Researcher: The surface this nanobody covers is a patch of helices, strands and loops on a bacterial nucleotidyltransferase domain-containing protein.

The target sequence is: MAATLTRDVEEVRRIVLDALRGQAARVFLFGSYARGEARPTSDIDVAILPVAPLTRGTLSLLRERLEESSVASEVDLVDLSDADEALRARVFQEGIEWSASGSV

The starting binder is: QVQLVESGGGLVRPGGSLRLSCAASGSIESFNAMGWYRQAPGKQRELVARINSIGGTLYADSVKGRFTISRDNAKNAVYLQMNSLKPEDTAVYYCNAIYTGYEYYEYWGQGTQVTVSS

This is the structural model for those sequences.
Amino acid sequence: MAATLTRDVEEVRRIVLDALRGQAARVFLFGSYARGEARPTSDIDVAILPVAPLTRGTLSLLRERLEESSVASEVDLVDLSDADEALRARVFQEGIEWSASGSV
Amino acid sequence: QVQLVESGGGLVRPGGSLRLSCAASGSIESFNAMGWYRQAPGKQRELVARINSIGGTLYADSVKGRFTISRDNAKNAVYLQMNSLKPEDTAVYYCNAIYTGYEYYEYWGQGTQVTVSS
């Protein structure tokens, strides 16, 4: 029952949450993986919603870690604080939040 | 061990209604998302509807306005009200749940058959 097809998504989740440890931010999986329409070649779309300003360089370091990882799929990382209203609405409608505490 | 148990499938005439239910057994955790997928013979599994932990809902275009997803967080259950059913809605419907607590888990039910035929 555990989804082996989501191994790359699980690895991305771990890298993202680790990089944001200690920072006030919410994280969402969205796009084709969240919609259940992903194929092996699909990008992994991740949105970050800073609740408070991120430490300078956090996103740049995170992008480097994802690039250096074993994840074969391309990861598309979006900062929701800079996103237009349509993108924010899409993420909130279809997104699956990643958090250790299972926020509601 | 978490198991998703679907019920409510069956045979119905076009224009009819069915209500699918899915409950998690053995679960003590709240899921980050729950939903329904379907797979017709010879086709790929597709998302029908999903409800996330903040109340956002997603529907396939082919079911918008006819299907309504809802959840009962206290029971870790999800429901799909299917109205104005069409022959093209015929498929096996699978419950799906996603948990992202300590580790990422995606759970699938065994499926319930929905057949829309005159």

Modeller: All structures and binding effects here are computed, not measured. Numbering runs sequentially along each chain, without an antibody scheme. Each trial edits the reference, meaning the best design so far.

Researcher: How does the binder compare with the reference after Asn52Val, in CDR2?

Modeller: It is predicted to bind worse. Asn52 hydrogen-bonds to the target backbone at Phe92, Gln93 and Gly95. Valine's side chain cannot, a likely cause, though this variant has no reliable pose to inspect.

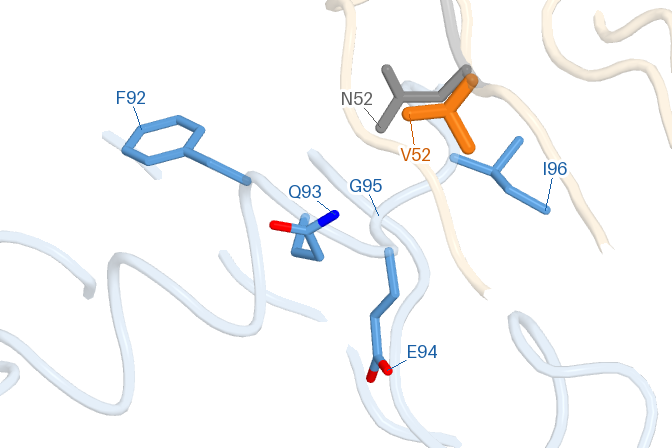
Asn52Val, with the old side chain gray, the new one orange and target residues Phe92 to Ile96 blue. Each close-up shows one of several predicted models, with close polar atoms joined by dashes; the discussion ignores those that don't recur across predictions.

Researcher: Would Asn32Leu, in CDR1, be worth keeping?

Modeller: No, predicted binding declines. Asn32 hydrogen-bonds to the backbone of target Glu97. Leucine lacks the necessary polar group, but its pose is too uncertain to establish the cause.

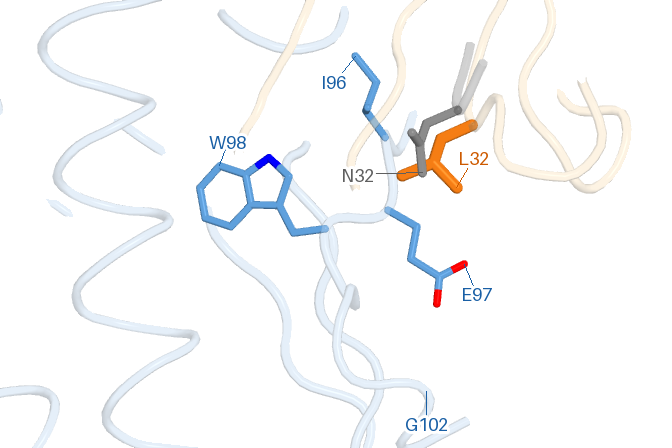
Asn32Leu beside target Ile96, Glu97 and Trp98.

Researcher: Give a verdict on Gly56Lys, in CDR2: tighter, looser or the same?

Modeller: Looser, as modelled. Gly56 grazes target Phe92 and Gln93. Lysine yields no dependable pose, so crowding or backbone strain is only a guess.

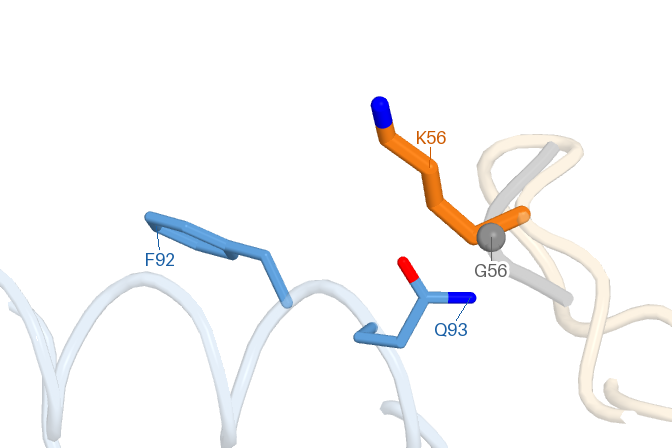
Gly56Lys near target Phe92 and Gln93.

Researcher: How does Glu106Val, in CDR3, compare with the reference?

Modeller: It is predicted to bind better and becomes the reference. Glutamate only brushes target Met1 and Ala2, whereas valine rests against target Gly36, where exposed backbone may suit a compact nonpolar group. The pose also shifts. Binder Tyr37 gains packing and a hydrogen bond with target Glu37, and binder Asn32 trades its hydrogen bond for packing against target Ile96. Binder Ile54 and Thr57 loosen their hold on target Phe92 and Gln93.

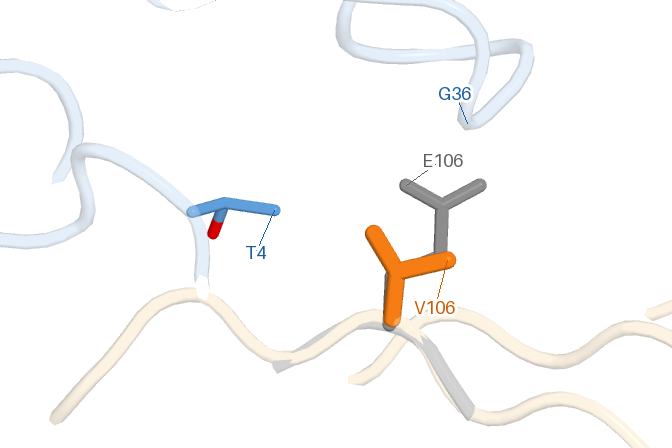
Glu106Val near target Thr4 and Gly36, with the old binder laid onto the new pose.

Researcher: Is Tyr102Gly, in CDR3, worth adopting?

Modeller: Yes, predicted binding improves, so it is carried forward. Both residues merely skim target Glu10, leaving the gain unexplained by contacts. Glycine may let the loop bend more comfortably.

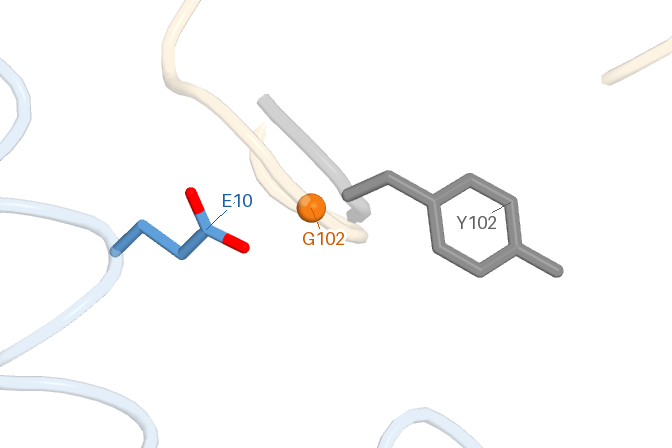
Tyr102Gly beside target Glu10.

Researcher: Tighter, looser or the same with Tyr105Asn, in CDR3?

Modeller: Looser, by prediction. Tyrosine lightly touches target Ala2, Ala3 and Thr4, while asparagine keeps no lasting contact. The larger ring may supply useful reach or support the loop.

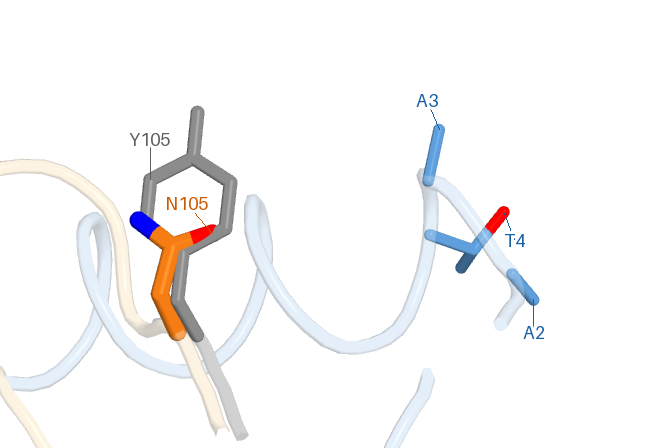
Tyr105Asn near target Ala2, Ala3 and Thr4.

Researcher: Where does Tyr104Leu, in CDR3, stand against the reference?

Modeller: It is predicted to bind far worse. Tyr104 nestles against target Val9, Leu29 and Tyr33 and hydrogen-bonds to that tyrosine's backbone. Leucine meets target Leu5 instead, and the pose moves. Binder Asn32 and Ala33 lose their packing with target Ile96, and binder Tyr37 loses a bond to the backbone of target Arg35. New contacts from binder Asn32 and Ile54 apparently cannot replace the aromatic anchor.

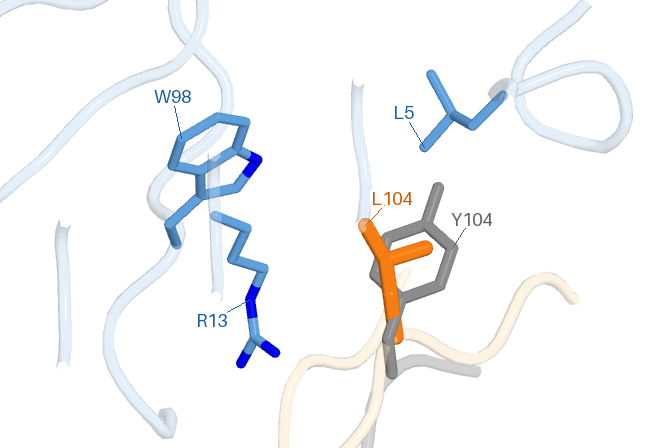
Tyr104Leu with target Leu5, Arg13 and Trp98, the old binder overlaid on the new pose.

Researcher: Would Gly102Leu, in CDR3, be worth keeping?

Modeller: No, computed binding declines. Leucine has the same marginal contact with target Glu10 as glycine, so it may restrict the loop without adding useful packing.

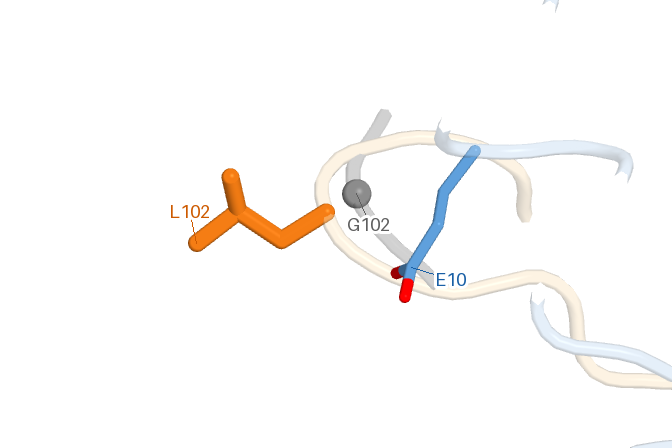
Gly102Leu beside target Glu10.

Researcher: What is the verdict on Gly102Val?

Modeller: Looser, as predicted. Valine also just grazes target Glu10. Binder Glu103 no longer sits near that like charge, which should help, so the cost may lie in the backbone limits of a branched residue.

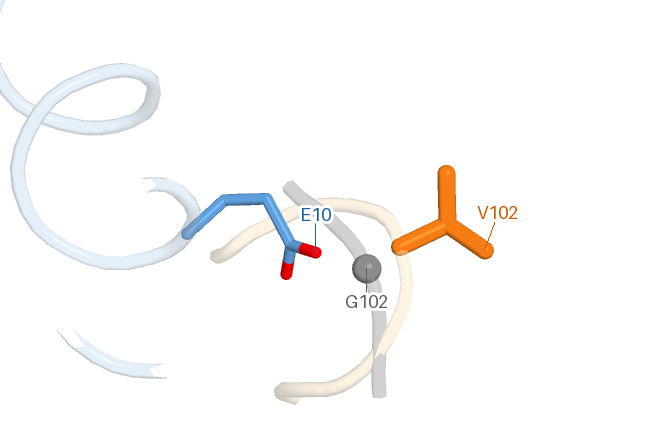
Gly102Val beside target Glu10.

Researcher: How does the binder compare after Thr100Ile, in CDR3?

Modeller: Its predicted binding is far worse. Thr100 hydrogen-bonds to target Trp98 and, through its own backbone, to target Arg13. Isoleucine loses both bonds and leans on target Ile96. Binder Glu103 again moves clear of target Glu10, but the small hydroxyl-bearing side chain seems to matter more.

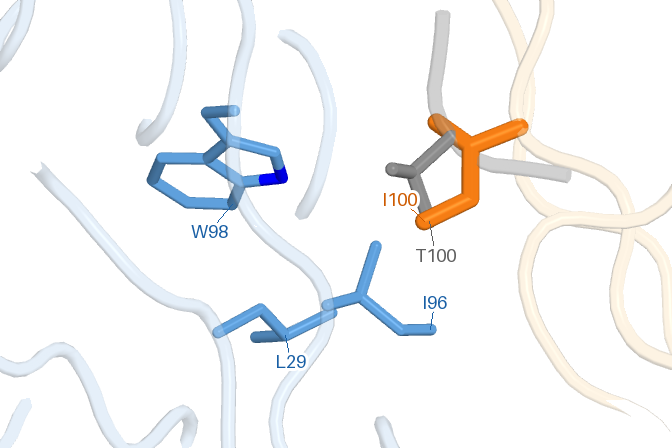
Thr100Ile among target Leu29, Ile96 and Trp98.

Researcher: Should Ile54Glu, in CDR2, be kept?

Modeller: No, modelled binding falls sharply. Isoleucine lightly contacts target Arg26, Phe28, Phe92 and Glu97. Glutamate brings a negative charge near target Glu97, suggesting repulsion on a partly aromatic surface. Binder Ile98 also loses its packing against target Ala34.

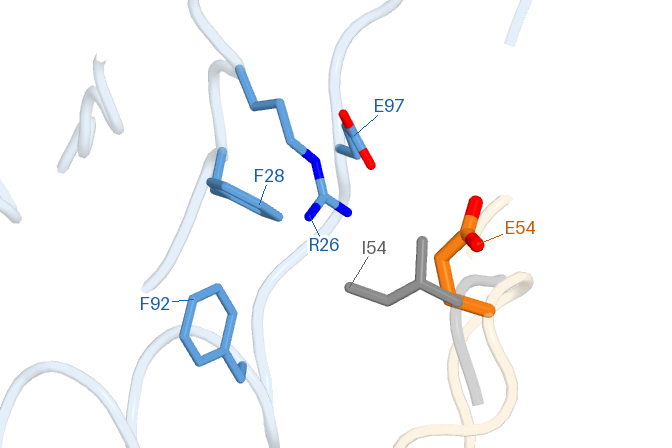
Ile54Glu among target Arg26, Phe28, Phe92 and Glu97.

Researcher: Tighter, looser or the same with Leu58Thr, in CDR2?

Modeller: Tighter, by prediction, making this the reference. Leucine brushes target Gln93, and threonine brushes both it and target Glu94. Elsewhere, binder Arg50 gains a salt bridge to target Glu37 and binder Ile54 settles against target Phe92, though binder Ile98 loses packing with target Ala34. A smaller polar residue may help CDR2 seat itself along this polar edge.

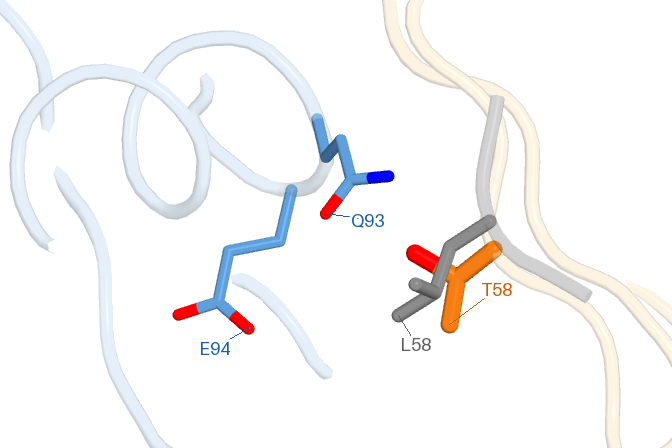
Leu58Thr near target Gln93 and Glu94.

Researcher: How does Asn32Asp, in CDR1, compare with that reference?

Modeller: It is predicted to bind better and is kept. Both side chains lie against target Ile96, so local contacts do not explain the gain. Binder Glu103 acquires a hydrogen bond to target Thr6, which may contribute.

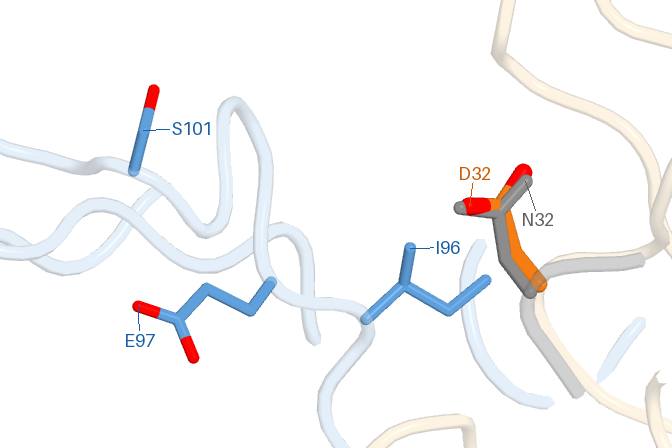
Asn32Asp near target Ile96, Glu97 and Ser101.

Researcher: Would Tyr104Lys, in CDR3, be worth adopting?

Modeller: No, predicted binding drops steeply. Tyrosine fits against target Thr6, Val9 and Tyr33 and bonds to the last one's backbone, whereas lysine hardly reaches that threonine. Binder Tyr105 replaces binder Glu103 at target Thr6, and binder Thr100 meets target Val9. As with leucine, new contacts seem unable to make up for the ring and its hydrogen bond.

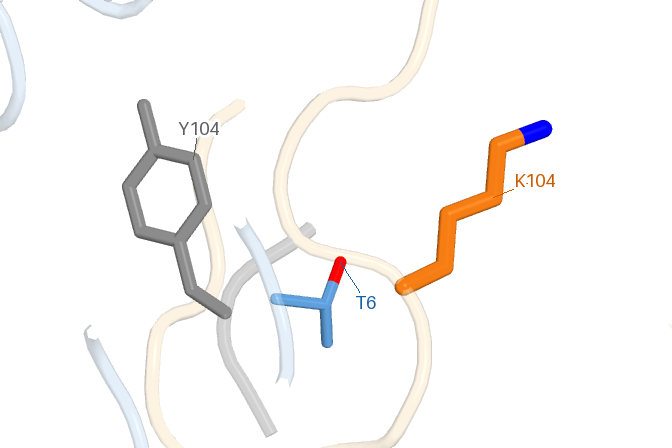
Tyr104Lys near target Thr6, with the old binder laid onto the new pose.

Researcher: Give a verdict on Gly102Tyr, which restores the starting residue in CDR3.

Modeller: Far looser, as computed. Contact with target Glu10 stays faint. Binder Tyr105 gains packing with target Thr4, but binder Glu103 loses its bond and packing with target Thr6. Glycine's advantage over tyrosine, leucine and valine points to loop shape.

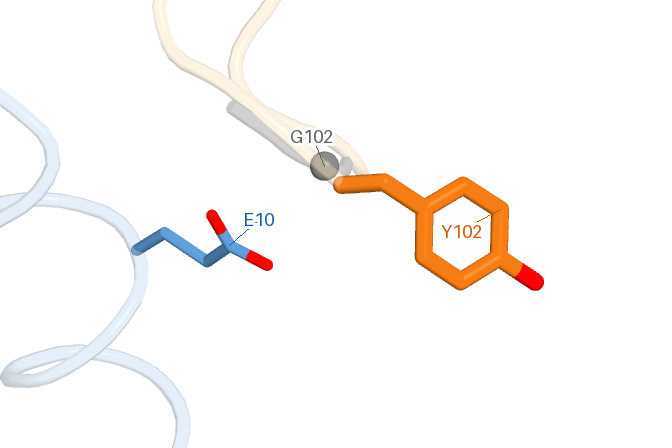
Gly102Tyr beside target Glu10.

Researcher: How does the binder compare after Ile98Tyr, in CDR3?

Modeller: It is predicted to bind worse. Isoleucine sits against target Arg35, Gly36 and Ile96. Tyrosine keeps those contacts, adds target Ala34 and hydrogen-bonds to the target backbone from Ala34 to Gly36. However, binder Glu103 leaves target Thr6 for Leu5, while binder Tyr105 meets target Ala3 and Leu5. The extra bulk may rearrange CDR3 at a cost exceeding the local gains.

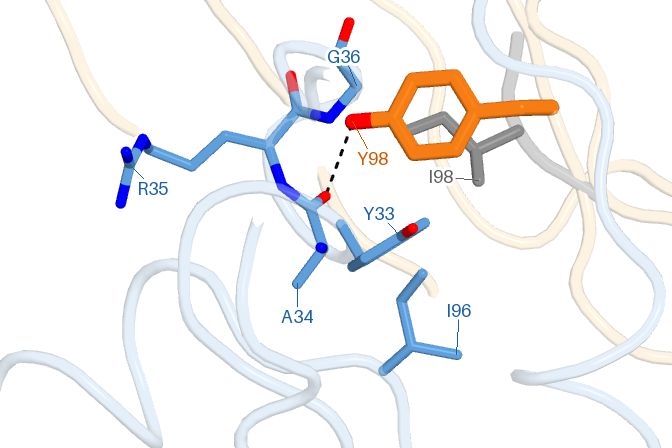
Ile98Tyr with target Tyr33 to Gly36 and Ile96.

Researcher: Which design is best overall?

Modeller: The one carrying Asn32Asp/Leu58Thr/Tyr102Gly/Glu106Val. It is predicted to bind far better than the start, with a confidently modelled interface.

Its sequence is: QVQLVESGGGLVRPGGSLRLSCAASGSIESFDAMGWYRQAPGKQRELVARINSIGGTTYADSVKGRFTISRDNAKNAVYLQMNSLKPEDTAVYYCNAIYTGGEYYVYWGQGTQVTVSS

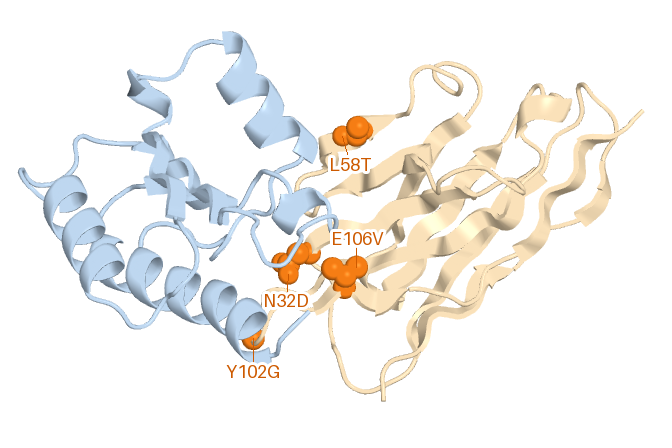
The final complex, with the target pale blue, the binder pale orange and side chains that differ from the start as orange spheres.

Researcher: What does this target want from a binder?

Modeller: The predictions favor binder Tyr104 as an aromatic, hydrogen-bonding anchor at target Thr6, Val9 and Tyr33. They also favor small polar groups, with binder Thr100 bonding to target Trp98 and binder Asn52 to the target backbone around Gln93. Aliphatic side chains supply packing: binder Ile54 at target Phe92, binder Ile98 at target Arg35, Gly36 and Ile96, and binder Val106 at target Gly36. In support, binder Tyr37 bonds to target Arg35 and Glu37, while binder Glu103 bonds to target Thr6 and forms a salt bridge with target Arg7.

Elsewhere in the binder, the predictions prefer Asp32, Thr58, Tyr105 and glycine at positions 56 and 102. They disfavor an acid at 54, leucine or lysine at 104, nonpolar replacements at 32, 52 or 100, and a bulky ring at 98, even one that adds contacts.